# Antibody recognition of a helical face on the exodeoxyribonuclease 7 small subunit

One target arginine was engaged in three ways by the starting antibody Fv: hydrogen bonding, charge pairing and aromatic packing. It lay on a helical face of the exodeoxyribonuclease 7 small subunit from Actinomycetes.

Target sequence: MTPSSKDAPSTAQRAASYESARDELAEVVARLEAGGLSLDESLTLWERGEKLAAICTRFLDGARERVEQALRTAPDSGAADAGGDEPEA

Starting Fv: VH: QVQLQQSGPRLVRPSQTLSLTCAISGDSISNGGLYWSWIRQSPSRGLEWLGRTYYYFKEFNEYAVSVKSRITVNPDTSRNQFTLQLNSVTPEDTALYYCARSSSKHLAGLFEYWGQGTLVTVSS VL: QSALTQPASVSGSPGQSITISCTGTSSDIGSAGFVTWYQQHPDKAPKVLLYYVNKRASGVSSRFSGSKSGNTASLTISGLQAEDQADYHCSSLAGGFLVVFGGGTKLTVL

Modelled complex:
């Protein structure tokens, strides 16, 4: 279920939420990789990781949609001559 | 300034549902990266974390193993509050109940803001 | 009873140092450094003293220090003062993310 535009978080709120979830997910993965947990403990922590991954995916999908929207509204792809001419490194 | 204000009944009969509310000011329950917990305290057991609710794109929960079968923590974003429901209570659930906020740092394990506490007695 | 074991009480005289222990398992205290200490005065909610084992919260005196070894964390209070008389609680993360607390320690300053 997608929130309406008047309920949508700001760009700053979305970035902070994504970064929070991403940082927590990284910690969960590190904890699972370190080992030393029982099966039950590992499954519980894995369930937390699954929730965090879904949160991250949700925010990345939203960002992809915003980029795709910006590309559809770009006025002229051939107008970027001065500052955009570089070999892509 | 963030403040947590608790409300709810102070006496509950055995086998009934304990229900408490925590109203939030100075923060929003729907801010991602913030976690809203219930913690209780008794003289014999000390502090005991019960569970939490948090919001990113929808509501999420985690509950302590000891109460997982009986607990629900529900947010109410329209009133900026969250509730504890603990079913099938016994006298061992008698405690001082706190709500508390933590953040995603420290895997939500650091509680910097607490409500005033509500002493709930479970007795017949 | 509590997931983490603390002594029920500790006492000391003004100016002395005391240490409060908090013992858990390899899956909580013994794992990564998620140990938090709280101070609680009567009729007040707990207040964070230390987090990440040994980092002091803002405004906390350097008289408070923390450490851990194996499955035991320690809070040390040096130069005891009358206002240090309070309950002290440790916490950690069981299985990496579920919060667990100790049973609490009552510190009496004689």
């Amino acid at each position: 279920m997608t929130p309406s535009s008047k309920d949508a978080p700001s760009t700053a709120q979305r970035a902070a939420s994504y970064e929070s979830a991403r940082d927590e997910l990284a910690e969960v993965v590190a904890r699972l990789e370190a080992g030393g947990l029982s099966l039950d403990e590992s499954l519980t922590l894995w369930e937390r990781g699954e929730k965090l991954a879904a949160i991250c995916t949700r925010f990345l999908d939203g960002a992809r949609e915003r980029v795709e929207q910006a590309l559809r509204t770009a006025p002229d792809s051939g107008a970027a001559d001065a500052g955009g001419d570089e070999p892509e490194a | 300034q963030v403040q947590l204000q608790q409300s709810g009944p102070r006496l509950v009969r055995p086998s009934q549902t304990l229900s408490l509310t925590c109203a939030i000011s100075g923060d929003s329950i729907s801010n991602g990266g913030l976690y809203w917990s219930w913690i209780r305290q008794s003289p014999s057991r000390g502090l005991e974390w019960l569970g939490r609710t948090y919001y990113y794109f929808k509501e999420f929960n985690e509950y302590a193993v000891s109460v997982k079968s009986r607990i629900t923590v529900n947010p109410d974003t329209s009133r900026n509050q969250f509730t504890l429901q603990l079913n099938s209570v016994t006298p061992e659930d008698t405690a001082l109940y706190y709500c508390a906020r933590s953040s995603s740092k420290h895997l939500a394990g650091l509680f910097e803001y607490w409500g005033q506490g509500t002493l709930v007695t479970v007795s017949s | 009873q509590s997931a983490l074991t603390q002594p029920a009480s500790v006492s000391g005289s003004p100016g002395q140092s005391i240490t409060i222990s908090c013992t858990g398992t390899s899956s909580d205290i013994g794992s990564a450094g998620f140990v938090t200490w709280y101070q609680q005065h009567p009729d007040k909610a707990p207040k964070v003293l230390l987090y990440y084992v040994n980092k002091r919260a803002s405004g906390v005196s350097s008289r408070f220090s923390g450490s851990k070894s194996g499955n035991t964390a320690s809070l040390t209070i040096s130069g005891l003062q009358a206002e240090d008389q309070a309950d002290y609680h440790c916490s950690s993360l069981a299985g990496g993310f579920l919060v667990v607390f100790g049973g609490g320690t009552k510190l009496t300053v004689l």

Numbering is sequential along each chain. Antibody residues are marked VH or VL, and unmarked residues belong to the target. All structures were computed, and every effect on binding was judged from a predicted interface rather than measured.

The arginine, R48, hydrogen-bonded to VH Y35 and VH Y54, paired with VH E62 and lay against VL F97. Nearby, the aromatic side chains of CDR-H2 gathered around I55. Each design was built on the best one so far, called the template.

## 1. VH G109->R

VH G109->R, in CDR-H3, was predicted to be deleterious. The glycine had made no consistent target contact, and the arginine design could not be placed reliably, so contacts did not explain the result. The starting Fv remained the template.

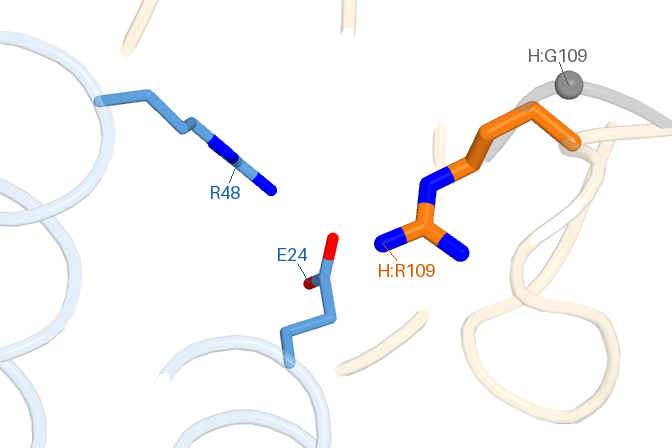
VH G109->R is overlaid on the template's pose near E24 and R48, with the old residue gray, the new one orange and target residues blue. Dashes in these pictures mark polar contacts in a single prediction; some don't hold up in repeat predictions, and the text doesn't count them.

## 2. VH G32->H + VH S104->R

The modelled interaction got weaker with VH G32->H + VH S104->R, and neither was kept. The CDR-H1 glycine had grazed S17, while the CDR-H3 serine had rested against S20 and E24. The new binding geometry was uncertain. Either larger side chain may have crowded the helix.

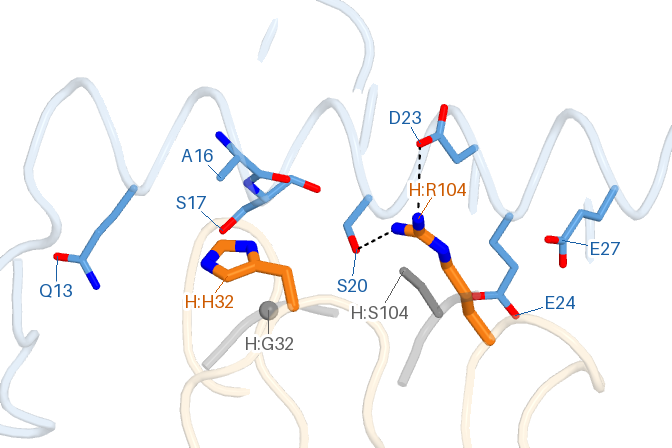
VH G32->H + VH S104->R is shown with S17, S20, E24 and neighbouring target residues.

## 3. VH Y56->D

VH Y56->D, in CDR-H2, was predicted to be deleterious and was dropped. The tyrosine had covered S17, A21, I55 and F59, whereas aspartate yielded no dependable complex. A short, charged side chain probably suited this largely nonpolar patch poorly.

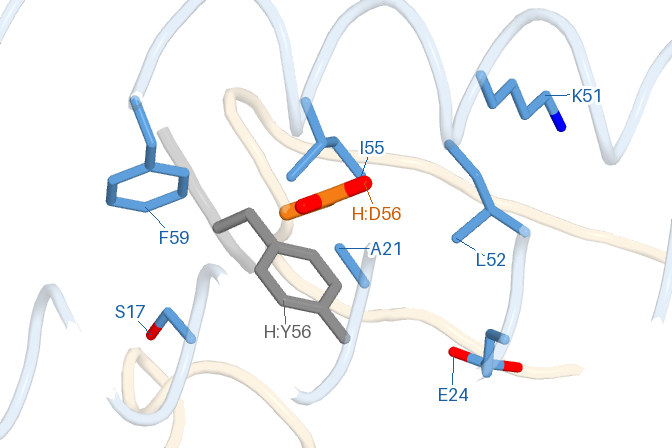
VH Y56->D is overlaid on the template's pose beside S17, A21, I55 and F59.

## 4. VH Y56->D + VL S31->G

With VH Y56->D + VL S31->G, the modelled interaction got weaker, and the template stood. The CDR-L1 serine had only brushed R31, and the altered Fv had no well-defined placement. Since the VH change was unfavourable alone, losing that ring could have accounted for the result.

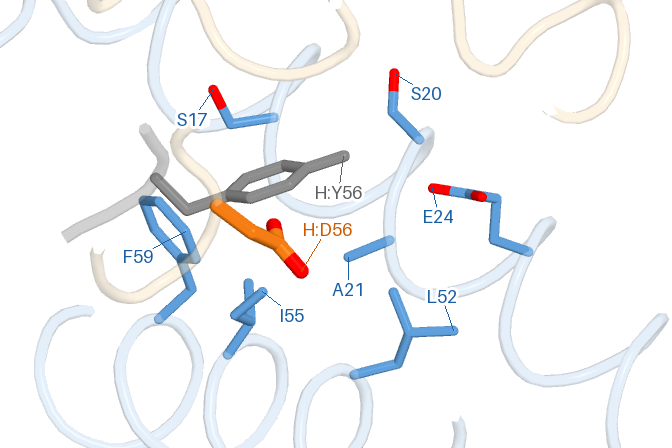
The VH Y56->D change of this pair is superimposed on the template's pose near A21, I55 and F59.

## 5. VH Y54->D

VH Y54->D, in CDR-H2, was predicted to be deleterious and was set aside. The tyrosine had both hydrogen-bonded to R48 and lain against it. Aspartate can pair with arginine, but no trustworthy arrangement emerged. It may have lacked the ring's reach and surface.

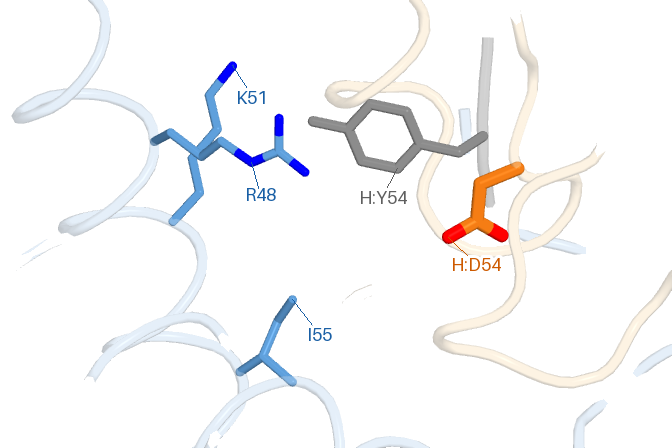
VH Y54->D is shown beside R48, K51 and I55.

## 6. VH Y56->W

The modelled interaction got weaker with VH Y56->W, so tyrosine stayed. Its fit against S17, A21, I55 and F59 gave way to an uncertain complex. Aromatic character was apparently insufficient, and the indole may have been too large for the space.

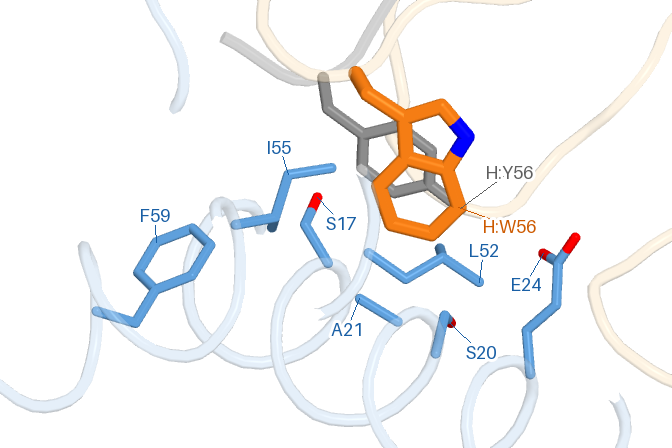
VH Y56->W is shown among S17, A21, I55 and F59.

## 7. VH L107->D

VH L107->D, in CDR-H3, was predicted to be deleterious and was discarded. Leucine had lain along E24 and E27, whose methylene groups offer some nonpolar surface. The new contacts could not be assigned, but a carboxylate would plausibly have been repelled by both glutamates.

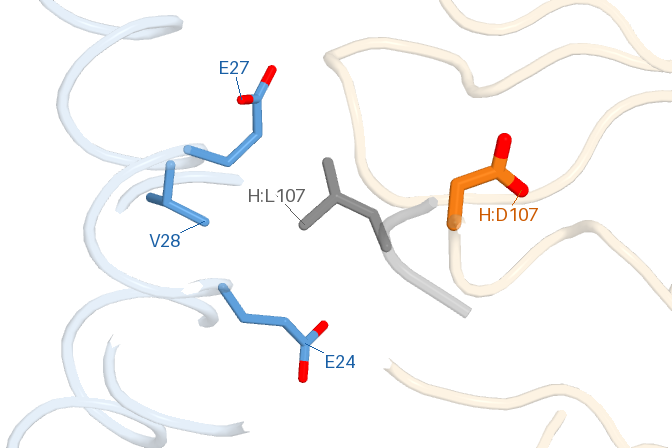
VH L107->D is overlaid on the template's pose next to E24, E27 and V28.

## 8. VH F60->D + VL G96->P

VH F60->D + VL G96->P weakened the modelled interaction and was not retained. The CDR-H2 phenylalanine had leaned on K51 and I55, and the CDR-L3 glycine had skimmed R31 and L45. No reliable binding mode followed. Lost packing, a loop constrained by proline, or both could have been responsible.

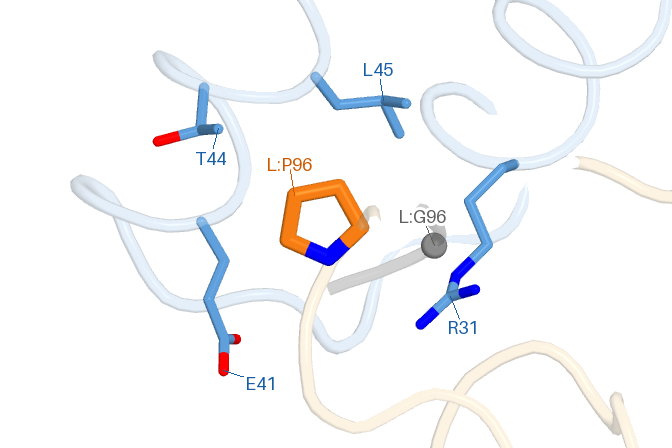
VL G96->P is shown with R31, E41, T44 and L45.

## 9. VH F57->W

VH F57->W, in CDR-H2, was predicted to be deleterious, leaving the template unchanged. Phenylalanine had sat against I55 and R58, while the position of the tryptophan design was unresolved. The fused rings may have fitted this surface less well.

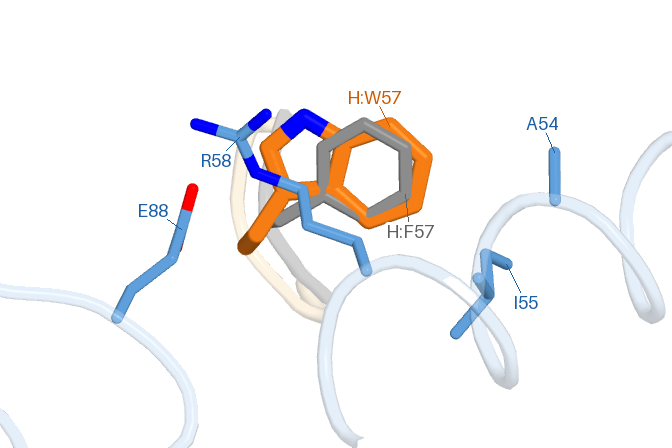
VH F57->W is shown near A54, I55 and R58.

## 10. VL G95->R

VL G95->R, in CDR-L3, was predicted to be strongly beneficial, and this design became the template. Glycine had made only glancing contact with E41 and L45. Arginine extended along L43 and T44 and formed a salt bridge with E47, probably helping through both its aliphatic stem and its charged tip.

The Fv also shifted. VH F57 reached F59, VL S31 settled against E41, and a backbone hydrogen bond linked VL G33 with R31. The salt bridge from VH E62 to R48 and the hydrogen bond from VL S27 to E41 were lost.

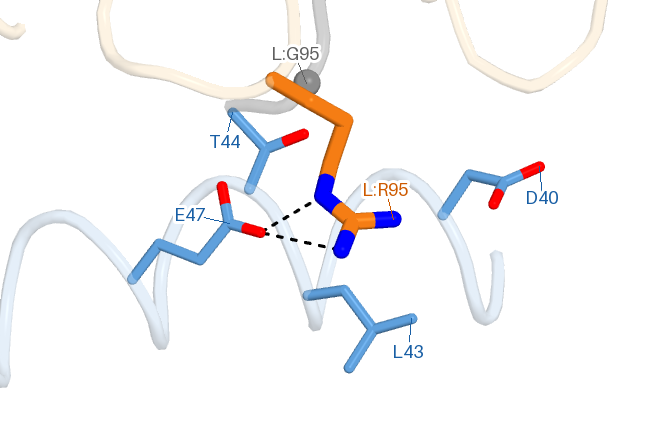
VL G95->R is shown with D40, L43, T44 and E47, the previous Fv overlaid on the new pose.

## 11. VH Y56->F

The modelled interaction got weaker with VH Y56->F, which was not adopted. Phenylalanine still met S17, A21 and I55, but lost the tyrosine's packing against S20 and F59 and its hydrogen bond to E24. Reduced coverage, the missing hydroxyl, or both may have mattered in this template.

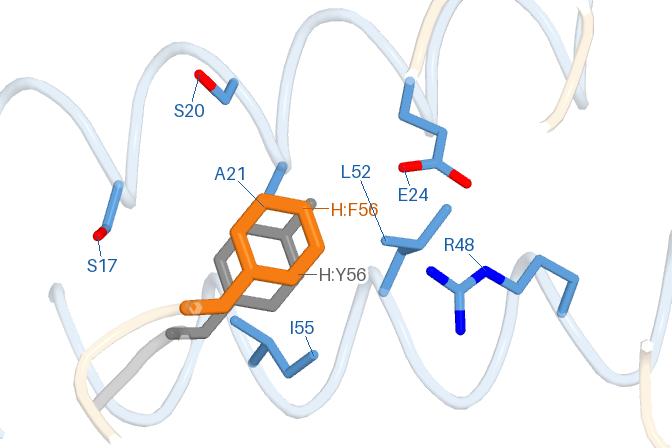
VH Y56->F is shown with S17, S20, A21, E24 and I55.

## 12. VH F57->Y

VH F57->Y was predicted to be beneficial and joined VL R95 in the template. The ring stayed against I55 and R58 but left F59, while VL F34 gained contact with R31. A hydroxyl adds polarity with less bulk than tryptophan's second ring, but it made no identified bond to the target, and the contacts did not clearly explain the gain.

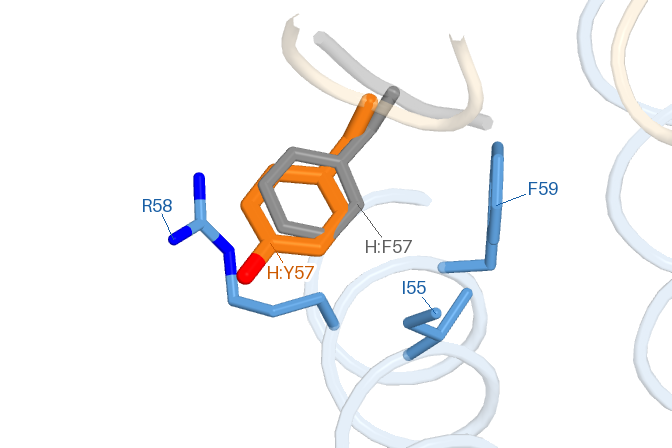
VH F57->Y is shown beside I55, R58 and F59.

## 13. VL S27->N + VL F34->E

VL S27->N + VL F34->E, both in CDR-L1, was predicted to be neutral and was not carried forward. Asparagine scarcely reached D40, to which serine had hydrogen-bonded. Glutamate stayed against R31 and added a salt bridge to it, but gave up the ring's contacts with E41, T44 and L45.

Elsewhere, VH L107 gained packing against E24, while hydrogen bonds were lost between VH Y54 and R48, VH Y56 and E24, and VH H106 and E27. Gains and losses may have roughly cancelled.

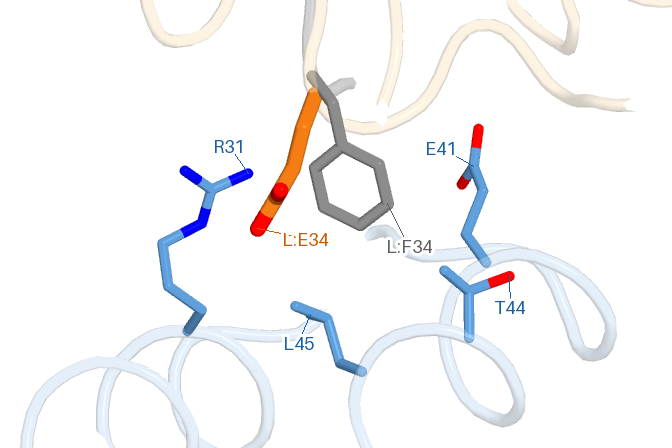
VL F34->E is shown with R31, E41, T44 and L45.

## 14. VL F97->D

The modelled interaction got much weaker with VL F97->D, in CDR-L3, and the template was kept. The ring had rested on R48, but aspartate hardly touched it despite their opposite charges. VH R52 now lay close to R48, a potentially repulsive pairing. VH Y56 lost its hydrogen bond to E24, and VL S31 its bonding and packing with E41. From this position, R48 seemed better served by an aromatic face than by a short acid.

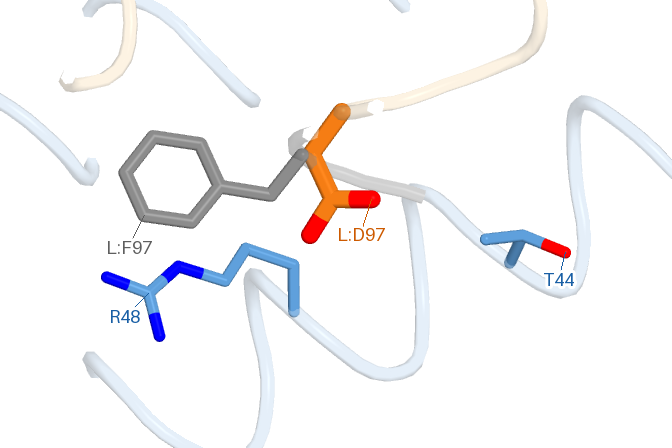
VL F97->D is shown with T44 and R48, the template overlaid on the new pose.

## 15. VH Y54->V + VL L93->V

VH Y54->V + VL L93->V was predicted to be strongly deleterious and was dropped. The VH valine made no lasting contact where tyrosine had hydrogen-bonded to R48, and VH F60 came away from K51. In CDR-L3, leucine and valine alike only grazed T44. This suggested a larger role for the VH change, although neither was tested alone.

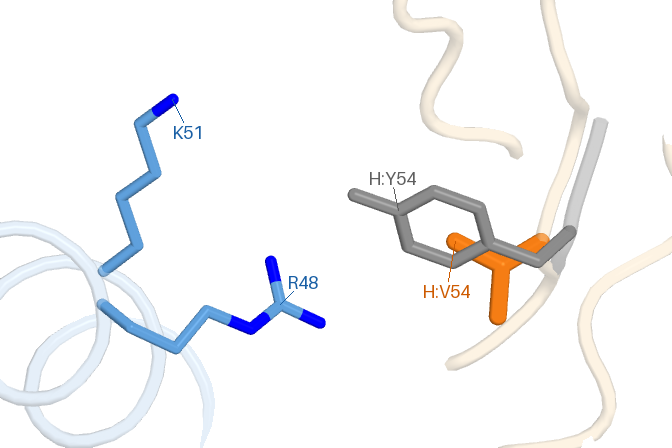
VH Y54->V is shown near R48 and K51.

## 16. VH Y56->F

VH Y56->F, now made alongside VH Y57, was predicted to be neutral, and the template stayed. The hydrogen bond to E24 again disappeared, but this time the ring kept S17, A21, I55 and F59 and added S20. Comparison with design 11 suggested that covering this patch mattered more than the hydroxyl.

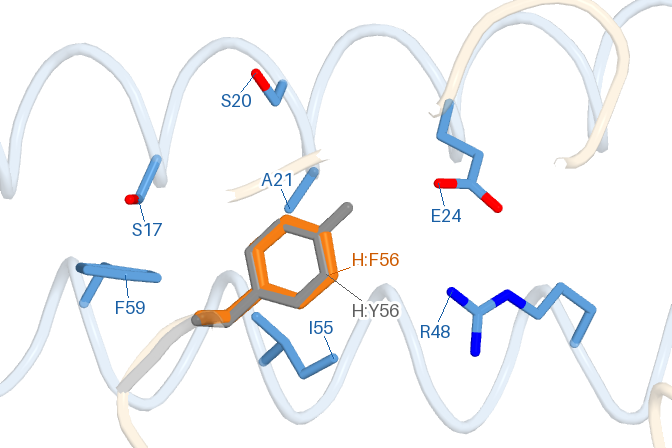
VH Y56->F is shown among S17, S20, A21, E24, I55 and F59.

## 17. VH G109->R + VL G33->S

The modelled interaction got stronger with VH G109->R + VL G33->S, and both were kept. Where glycine had lacked a regular partner, the VH arginine formed a salt bridge with E24, though it also approached the positive R48. The CDR-L1 serine preserved a backbone hydrogen bond to E41 and added one through its side chain.

VH L107 gained packing against E24 and V28, as did VL F97 against T44. The hydrogen bonds between VH Y54 and R48, VH Y56 and E24, and VH H106 and E27 were lost. Neither change could be credited alone. The same arginine had been unfavourable in design 1, so its effect may have depended on the altered template or been outweighed by the serine's.

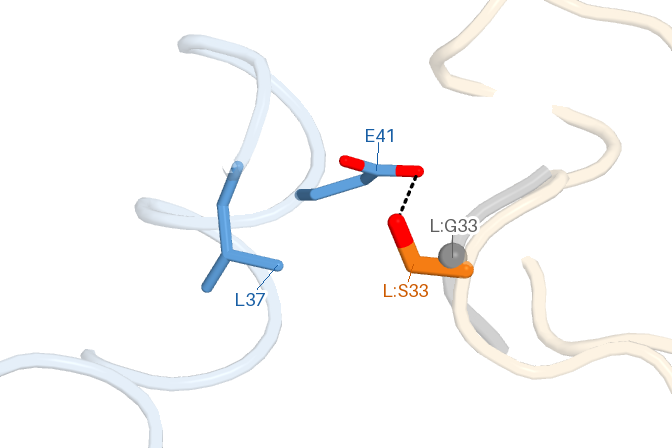
VL G33->S is shown beside L37 and E41.

## The resulting interface

Design 17 was the best overall, carrying VH F57->Y + VH G109->R + VL G33->S + VL G95->R. Its modelled interaction was much stronger than that of the starting Fv, although the interface was predicted with only moderate confidence.

Final Fv: VH: QVQLQQSGPRLVRPSQTLSLTCAISGDSISNGGLYWSWIRQSPSRGLEWLGRTYYYYKEFNEYAVSVKSRITVNPDTSRNQFTLQLNSVTPEDTALYYCARSSSKHLARLFEYWGQGTLVTVSS VL: QSALTQPASVSGSPGQSITISCTGTSSDIGSASFVTWYQQHPDKAPKVLLYYVNKRASGVSSRFSGSKSGNTASLTISGLQAEDQADYHCSSLARGFLVVFGGGTKLTVL

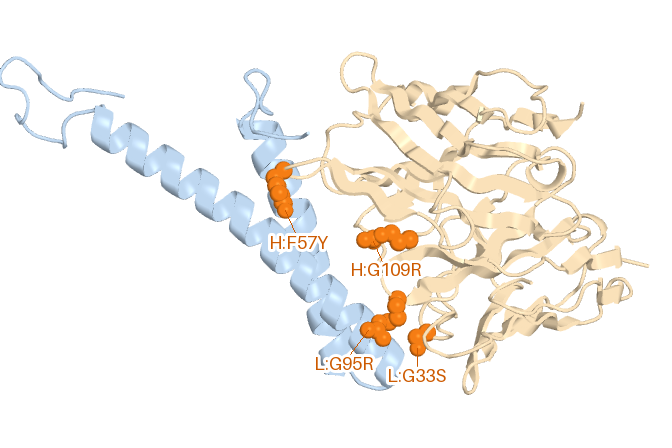
The final complex is shown with the target pale blue, the Fv pale orange and the side chains that differ from the start as orange spheres.

## What the target asked of a binder

The predictions favoured single aromatic rings around I55: tyrosine at VH 56, or phenylalanine where it kept the same coverage, and tyrosine at VH 57, with VH F60 alongside. Aromatics also met the target's basic residues. VL F97 and VH Y35 engaged R48, while VH Y54 ended up hydrogen-bonded to K51, which also paired with VH E62.

At the acidic residues, the predictions favoured long basic side chains and small hydrogen-bond donors. Arginine at VL 95 had the clearest support, finally bridging to D40 and E47 while lying along L43 and T44. VH R109 facing E24 and VL S33 facing E41 were supported only as a pair. Leucine suited VH 107, against E24, E27 and V28.

The predictions disfavoured tryptophan at VH 56 or VH 57, aspartate at VH 107, and aspartate in place of the rings at VH 54, VH 56 or VL 97. Even beside a target arginine, they preferred an aromatic side chain to a short one of opposite charge.